# Shaping a nanobody against a Chitinivorax ferredoxin

Target ferredoxin, possibly one domain of the protein: MPSITFSSSTMPNEVTLEYVPDGSTTVLDLARLESLPIYWHCGLGTCGTCAARVTVLSGVERGMGNKERNVLIRFDKPAEVRPGDANWRLLCGYLLTGETLRVEW

Starting nanobody: QVQLQESGGGLVEAGGSLRLSCLGSGLVSRLNAMGWFRQAPGKEREFVASILLSTGFTNYADSVKGRFTISRDNAKNTVYLQMSSLKPEDTAVYYCAGRERRFGLVWGQGTQVTVSS

Predicted starting complex, target first:
Amino acid sequence: MPSITFSSSTMPNEVTLEYVPDGSTTVLDLARLESLPIYWHCGLGTCGTCAARVTVLSGVERGMGNKERNVLIRFDKPAEVRPGDANWRLLCGYLLTGETLRVEW
Amino acid sequence: QVQLQESGGGLVEAGGSLRLSCLGSGLVSRLNAMGWFRQAPGKEREFVASILLSTGFTNYADSVKGRFTISRDNAKNTVYLQMSSLKPEDTAVYYCAGRERRFGLVWGQGTQVTVSS
């Protein structure tokens, strides 16, 4: 069962949530429905507020499209994907595709 | 399996109010959270509000805080979204979503809300 471990200084403990991939739900959708204290503003992939560090613990490291890269650069985040590292990603566009993830903010 | 059906959408004037309902059926005991998302034409889906079913804890998008209230009636397996002080920018298809613990999310088919100026 793929899972996402959410960690932040805004939470006393990490939260691990299992999920079933469906190709249309994002990490942000899951986190907001579960009422995690994740930062976001527009939810549309344009403002950069949903940026977080994502580590792929199991599964395929996905590349970054031009829209996501441009938003991250606009908000002074590294837009480089290094497999296995904690990379900055926009959670509002990060689809749940079956990887086991660690998400930090 | 869980099914969700939204109702209560419609046309309303700016400043008006509307109450959306989301009826859960099937294996509703698997749900640990329910919520509302919305999608305007040409835009990505955005979060509106959620409620944790075990605790009643609620959470809201900044754009709707103070205007929208999410609530639940566990006996009827129904979650409501009371919308007040509606604005034209609230115009969207509103989707109910449910989180099944140890499973995925389930989505309703949506209900249209149109706010005229």
């Amino acid at each position: 069962m793929p899972s996402i471990t959410f960690s932040s200084s805004t939470m006393p403990n990490e939260v691990t949530l299992e999920y079933v991939p469906d190709g249309s739900t994002t990490v942000l959708d899951l986190a907001r429905l579960e009422s995690l204290p994740i930062y976001w503003h527009c939810g549309l992939g344009t403002c950069g507020t949903c940026a977080a560090r994502v580590t792929v613990l199991s599964g395929v490291e996905r590349g970054m499209g031009n829209k996501e890269r441009n938003v991250l650069i606009r908000f002074d985040k590294p837009a480089e994907v290094r497999p296995g590292d904690a990379n900055w990603r926009l959670l509002c566009g990060y689809l749940l595709t079956g990887e086991t993830l660690r998400v930090e903010w | 399996q869980v099914q969700l059906q939204e109702s209560g959408g419609g046309l309303v004037e700016a400043g008006g109010s509307l109450r959306l309902s989301c009826l859960g059926s099937g294996l509703v005991s698997r749900l640990n959270a329910m919520g509302w998302f919305r999608q305007a034409p040409g835009k990505e889906r955005e979060f509106v509000a959620s409620i944790l079913l075990s605790t009643g804890f609620t959470n809201y998008a900044d754009s709707v805080k103070g205007r929208f209230t999410i609530s639940r009636d566990n006996a009827k397996n129904t979650v409501y979204l009371q919308m007040s002080s509606l604005k034209p920018e609230d115009t969207a298809v509103y989707y109910c979503a449910g989180r099944e613990r140890r499973f995925g999310l389930v989505w309703g088919q949506g209900t249209q809300v149109t706010v005229s100026s």

The site centred on a target helix bearing Asp29, Leu30, Arg32, Leu33 and Glu34, with Ser35 just beyond it and a stretch of strand and loop from Leu17 to Thr26 alongside. It offered two hydrophobic leucines amid charged and polar neighbours. The nanobody met it with all three binding loops (CDR1, CDR2 and CDR3) and with framework residues, including Phe37, Arg45, Phe47 and Trp107.

All structures and outcomes were computed, not measured, with changes in binding judged by how a structure predictor scored each interface. Numbering is sequential along each chain and follows no antibody scheme. Residues belong to the binder unless marked as the target's, and each round began from the running best.

## CDR2 and CDR3 around the target helix

Round 1 introduced L52F/F57Y/R102K. In CDR2, Leu52 had rested against target Glu34 and Phe57 against target Ser35, while Arg102 in CDR3 formed a salt bridge with target Glu18. The variant was inferior by the score and could not be placed confidently on the target. Added bulk in CDR2 or the shorter reach of lysine may have been responsible.

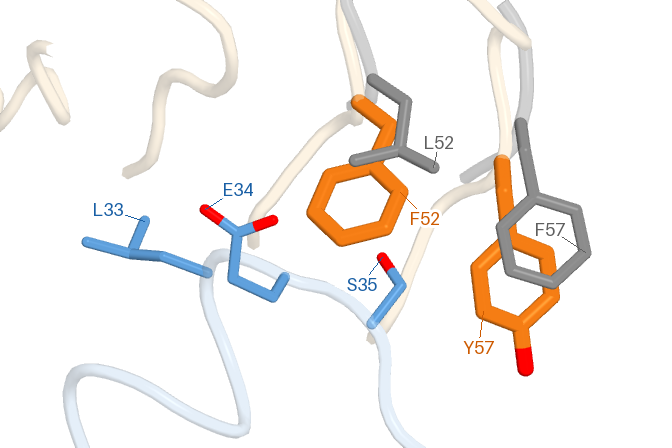
L52F/F57Y near target Leu33, Glu34 and Ser35, with old side chains in gray, new ones in orange and target residues in blue. Here and below, any dashes link polar atoms that lie close in one sampled model; the text counts only contacts that most of the models share.

Round 2 tested N59I/R99K/G104R. Arg99 in CDR3 had hydrogen-bonded to the backbone of target Glu18, lain across target Leu30 and Leu33, and paired with target Glu34. Asn59 only brushed target Arg32, Ser35 and Leu36, and Gly104 grazed target Val20. By the score this design was far inferior, and no reliable pose emerged. Lysine keeps the charge but lacks arginine's flat, branched array of hydrogen-bond donors, a plausible loss, although the other replacements could also have mattered.

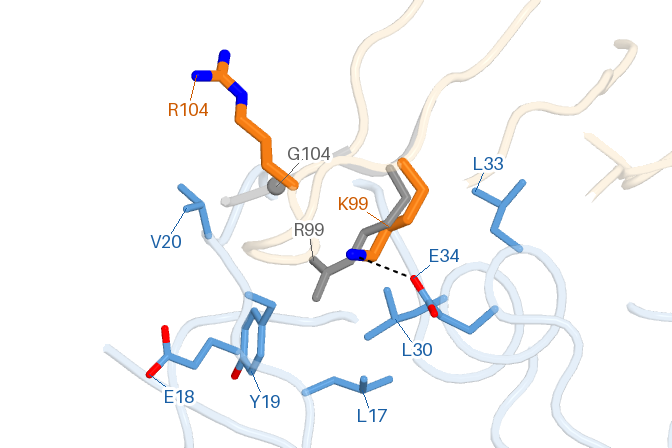
R99K/G104R beside target Glu18, Val20, Leu30, Leu33 and Glu34.

In round 3, S50Y/G98W/R99F changed Arg99 along with two small residues. Ser50 in CDR2 had touched target Leu33 and hydrogen-bonded to target Ser35 and the backbone of target Arg32; Gly98 just reached target Leu33. The result was far inferior by the score, with its placement uncertain. Three aromatic rings probably crowded the helix while removing polar contacts.

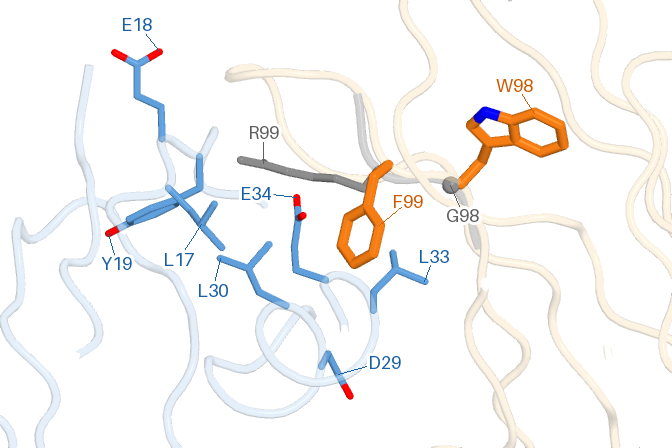
G98W/R99F laid onto the earlier pose, near target Glu18, Leu30, Leu33 and Glu34.

## The pocket around target Leu33

Round 4 made N32H/A33H/L105E. In CDR1, Asn32 had hydrogen-bonded to target Glu34 and Ala33 had sat against target Leu33; Leu105 in CDR3 contacted target Thr25 and Leu33. The score rated the variant far inferior, and the model found no dependable arrangement. Surrounding a leucine with polar or charged groups would be expected to cost hydrophobic contact.

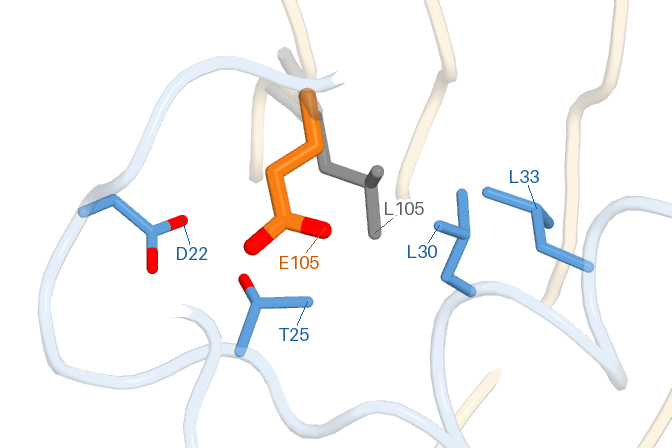
L105E laid onto the earlier pose, beside target Asp22, Thr25, Leu30 and Leu33.

Round 5 made S50N, replacing the serine that linked target Arg32 and Ser35 beside target Leu33. This design was superior by the score and became the running best. Asn50 kept those contacts and added a hydrogen bond to the backbone of target Leu33. Its longer amide side chain probably suited the exposed backbone groups at the end of the helix. Elsewhere, Asn59 gained a hydrogen bond to target Ser35 and Leu105 reached target Leu30, while Phe57 lost its packing against target Ser35, as did Ala61 against target Trp40.

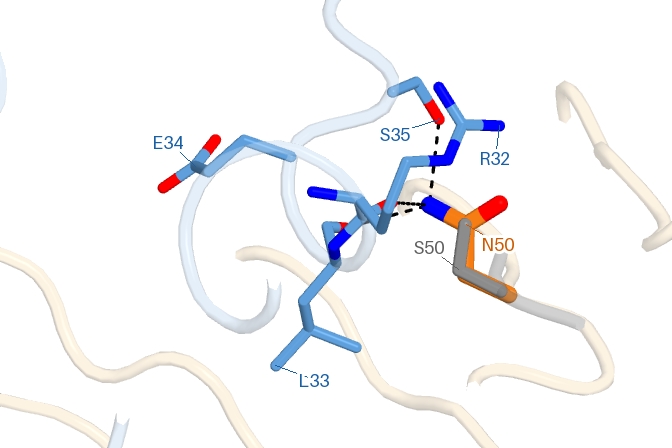
S50N beside target Arg32, Leu33, Glu34 and Ser35.

Round 6 tried M34F/N50Y/G104I, exchanging the hydrogen-bonding Asn50 together with Met34 and Gly104, which lightly touched target Leu33 and Val20, respectively. It proved far inferior by the score and gave no trustworthy pose. As in round 3, tyrosine may have been too large for position 50.

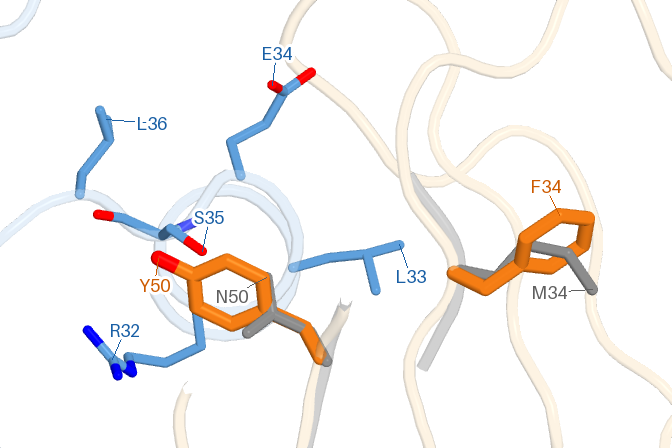
M34F/N50Y laid onto the earlier pose, beside target Arg32 through Leu36.

The replacements in round 7 were M34V/A97Y/L105D. Met34 and Ala97 had been marginal neighbours of target Leu33, whereas Leu105 lay against target Thr25, Leu30 and Leu33. The variant was far inferior by the score, and its position was unresolved. Burying aspartate among leucines is costly, which offered one explanation; crowding by Tyr97 offered another.

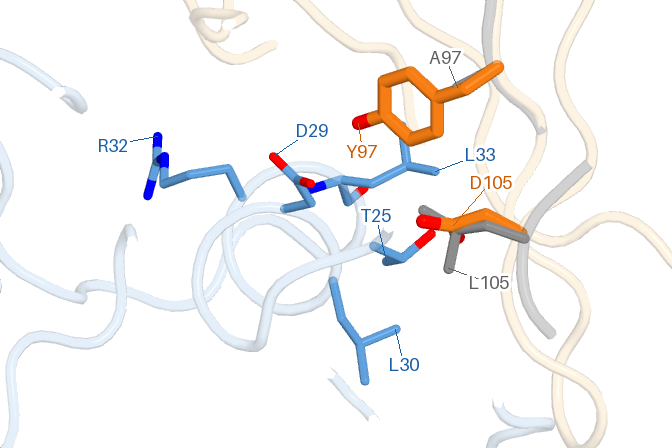
A97Y/L105D laid onto the earlier pose, near target Thr25, Asp29, Leu30 and Leu33.

Round 8 combined G35K/R102T/G104V. All three old residues made only glancing contact in the running best: Gly35 with target Leu33, Arg102 with target Met1 and Glu18, and Gly104 with target Val20. The combination was far inferior by the score, with no convincing complex. A glycine can matter for the space it leaves, and lysine at position 35 may have forced both bulk and charge against target Leu33.

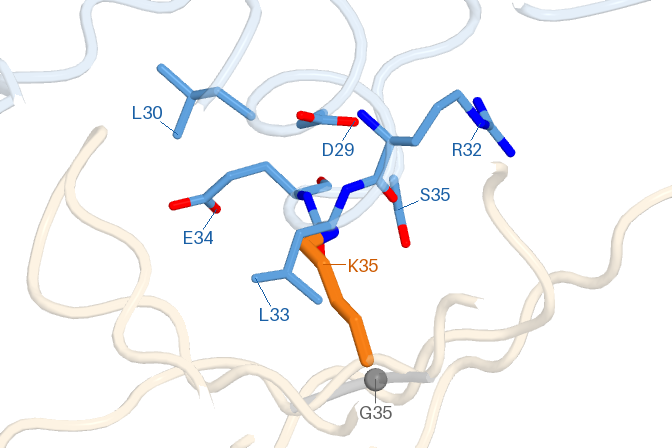
G35K laid onto the earlier pose, near target Asp29, Arg32 and Leu33.

## The flanks at target Val20 and Arg32

Round 9 examined F103Q alone. The backbone of Phe103, in CDR3, had hydrogen-bonded to the backbone of target Val20. The score was essentially unchanged, and the replacement was not kept. Gln103 only skimmed target Glu18, Tyr19 and Val20, and framework Phe37 lost its packing against target Leu33. The aromatic ring at position 103 therefore appeared dispensable.

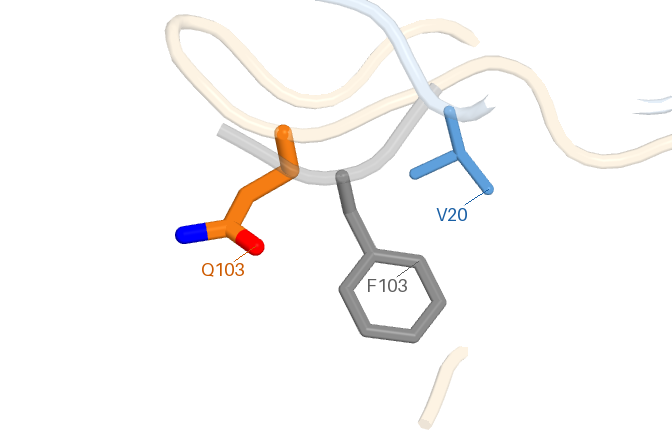
F103Q beside target Val20.

Round 10 applied G35L/N50D/N59R. Gly35 had bordered target Leu33, Asn50 had bonded to the helix backbone, and both Asn50 and Asn59 had hydrogen-bonded to target Ser35. By the score the design was far inferior, and it lacked a reliable pose. Aspartate resembles asparagine in shape, but its charged side chain cannot donate hydrogen bonds. Arg59 might also have repelled target Arg32, and Leu35 might have taken needed space.

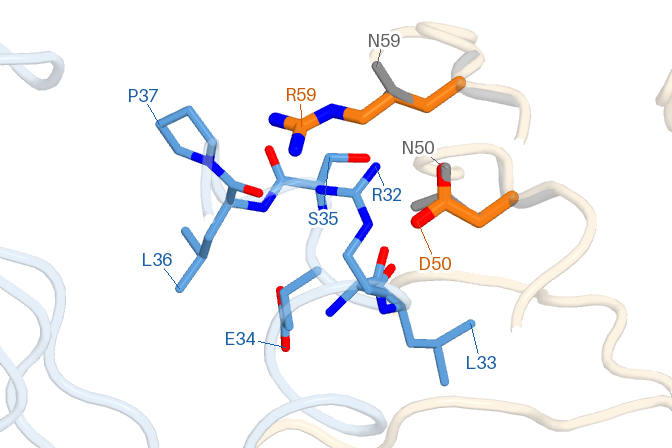
N50D/N59R laid onto the earlier pose, beside target Arg32 through Pro37.

Round 11 brought together V28T/F103Q/L105V. Val28 in CDR1 had no consistent target contact, Phe103 made its backbone bond to target Val20, and Leu105 contacted target Thr25, Leu30 and Leu33. The variant was far superior by the score, and all three replacements were carried forward. Val105 still met target Thr25 and Leu33 but no longer target Leu30; Gln103 grazed target Val20, and Thr28 remained without a partner. The smaller valine may have let CDR3 settle more comfortably, but the contacts did not explain so large a gain, and no single replacement could be credited.

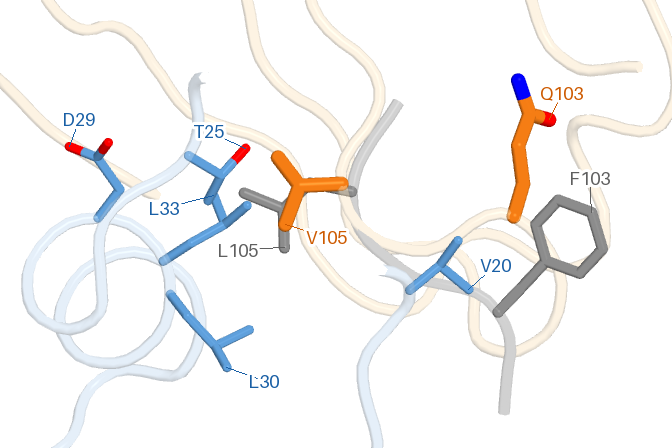
F103Q/L105V near target Val20, Thr25, Leu30 and Leu33.

In round 12, G35E/N50K/G104P altered the glycines next to target Leu33 and Val20 and the asparagine bonded to the end of the helix. This variant was far inferior by the score and could not be positioned with confidence. New charges beside a hydrophobic residue were a likely burden, and proline may have distorted CDR3.

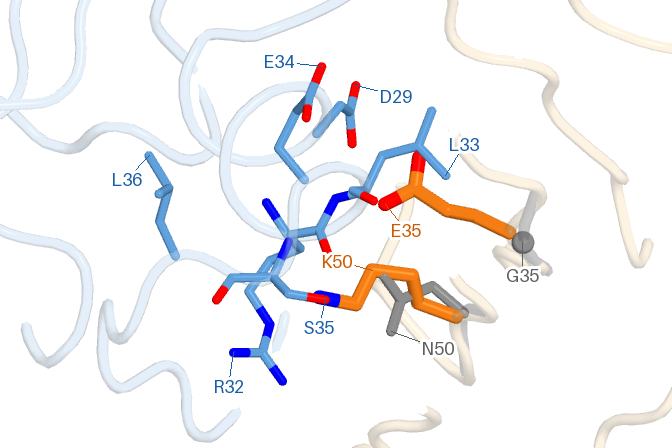
G35E/N50K laid onto the earlier pose, near target Asp29, Arg32, Leu33 and Ser35.

Round 13 tested M34W/L53S/N59D. Met34 had lightly touched target Leu33, Leu53 had no regular partner, and Asn59 hydrogen-bonded to target Ser35. Superior by the score, this design became the running best. Asp59 traded that hydrogen bond for a salt bridge with target Arg32, while Trp34 stayed peripheral and Ser53 made no lasting contact. Phe57 returned to target Ser35, and Phe47 lost its packing against target Trp40. The new charge pair was the most evident explanation, though it was not tested alone.

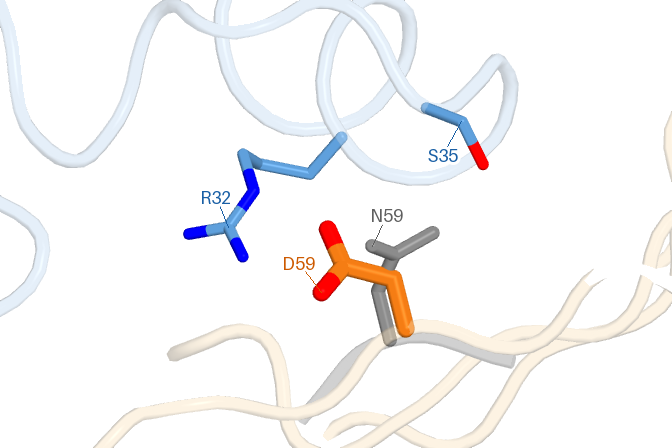
N59D beside target Arg32 and Ser35.

## The helix end and target Ser35

Round 14 introduced A33M/F57L/G98W. Ala33 had sat against target Leu33, with Gly98 just in reach of it, and Phe57 had rested on target Ser35. The outcome was far inferior by the score. The nanobody shifted: Met33 now met target Trp40, Leu57 and Trp98 had no steady partners, and Asn50 no longer packed against target Leu33. The larger side chains at positions 33 and 98 probably filled the space that the target leucine had occupied.

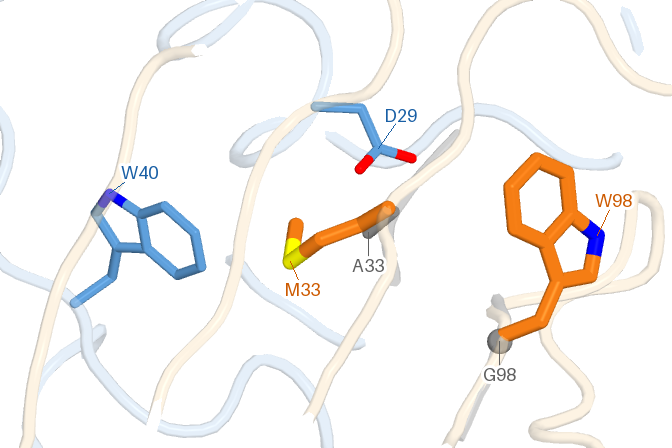
A33M/G98W near target Asp29 and Trp40, with the old binder laid onto the new pose.

Round 15 made R30I/N50S/R101G. Arg30 had no persistent contact, Arg101 brushed target Met1 and Val20, and Asn50 bonded to target Ser35 and the backbones of target Arg32 and Leu33. The score marked the variant as far inferior. Ser50 lacked the bond to the target Leu33 backbone, Arg99 lost its packing on that leucine, and neither Ile30 nor Gly101 engaged the target. New contacts from Leu52 to target Glu34 and a salt bridge from Arg102 to target Glu18 did not compensate. The result agreed with round 5, although removing two arginines may have contributed.

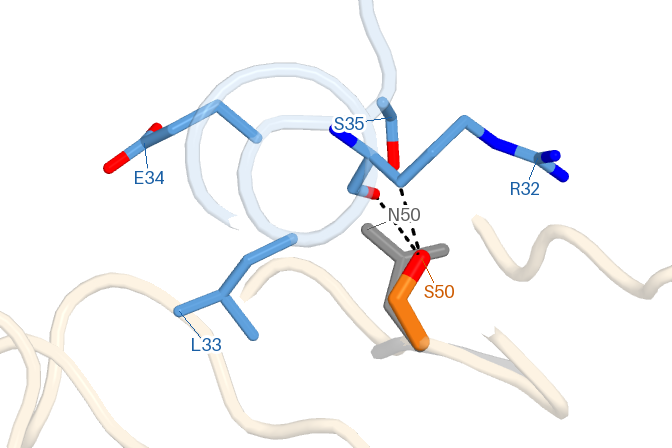
N50S beside target Arg32, Leu33, Glu34 and Ser35.

Round 16 tried N50P/A97V/G104V, replacing the same asparagine and the small residues that skirted target Leu33 and Val20. It was far inferior by the score, leaving no dependable pose. Proline cannot donate hydrogen bonds, and the branched valines may have added strain.

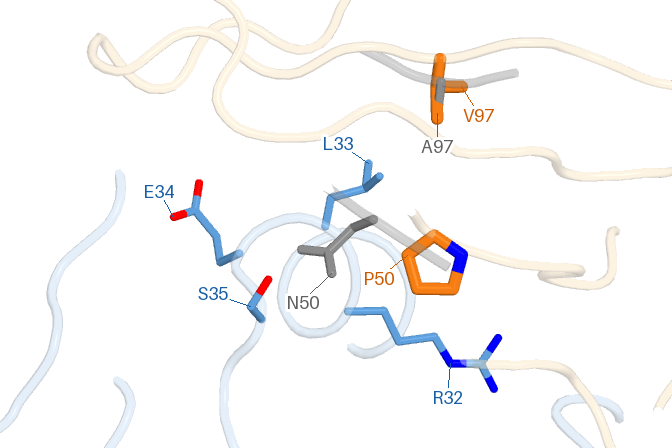
N50P/A97V near target Arg32, Leu33, Glu34 and Ser35.

Round 17 made the single replacement F57M, removing the ring that lay on target Ser35. The two designs were comparable by the score, so Phe57 stayed. Met57 had no steady contact, while Arg101 gained a salt bridge with target Glu18. Either the ring contributed little or the new pair offset its loss.

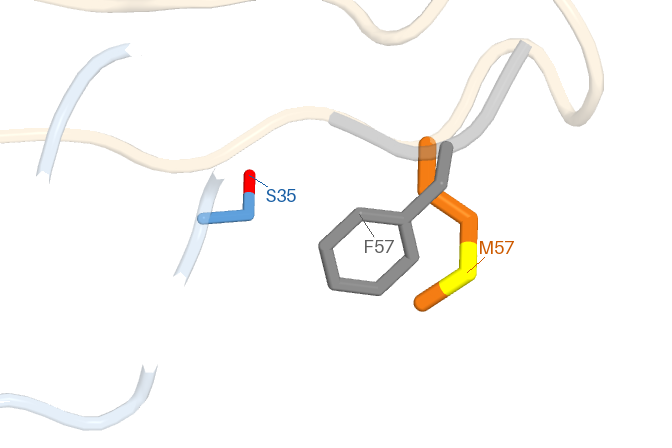
F57M beside target Ser35.

Round 18 combined G35I/L52I/V105Y. Gly35 had bordered target Leu33, Leu52 rested on target Ser35, and Val105 met target Thr25 and Leu33. By the score the variant was far inferior, and its placement was uncertain. Extra bulk at positions 35 and 105 plausibly left too little room for target Leu33.

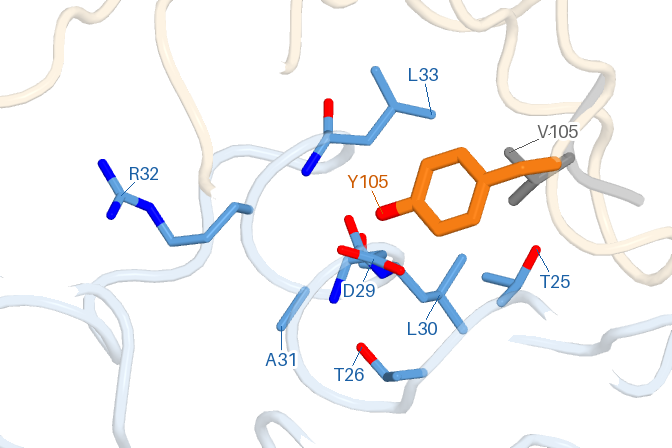
V105Y laid onto the earlier pose, near target Thr25, Asp29, Leu30 and Leu33.

## The assembled interface

The best design overall came from round 13 and carried V28T/M34W/S50N/L53S/N59D/F103Q/L105V. It was far superior to the start by the score, and its interface was predicted with confidence.

Its sequence was: QVQLQESGGGLVEAGGSLRLSCLGSGLTSRLNAWGWFRQAPGKEREFVANILSSTGFTDYADSVKGRFTISRDNAKNTVYLQMSSLKPEDTAVYYCAGRERRQGVVWGQGTQVTVSS

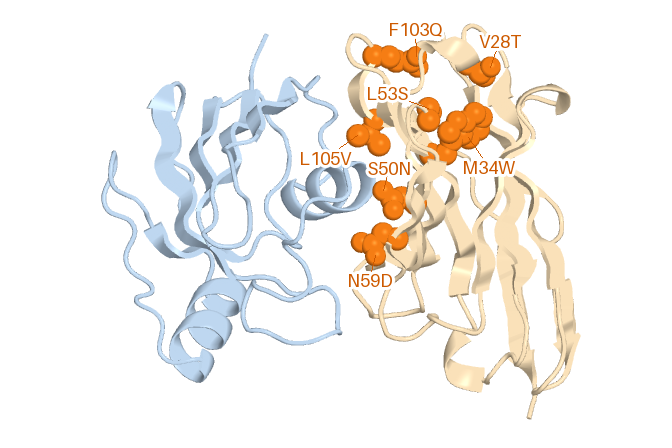
The whole final complex, with the target in pale blue, the binder in pale orange and side chains that differ from the start as orange spheres.

The predictions favored a compact hydrophobic pocket for target Leu33, formed by Ala33, Phe37, Val105 and parts of Asn50 and Arg99. Around it they favored complementary polar groups: an amide at position 50 for the helix backbone and target Ser35, Arg99 and Asn32 for target Glu34, Arg45 for target Asp29, Trp107 for target Thr25, and probably an acid at position 59 for target Arg32, against which Phe47 also rested. Of the gains, only that from Asn50 was isolated. Positions 57 and 103 each tolerated the loss of an aromatic ring.

The predictions disfavored designs that enlarged Ala33, Gly35, Ala97, Gly98 or Gly104, replaced Arg99, put an acid or tyrosine at position 105, or exchanged Asn50. Those replacements always came in groups, so each warning remained an inference. Together they pointed to a binder that left room for target Leu33 and matched the charges and backbone groups around it.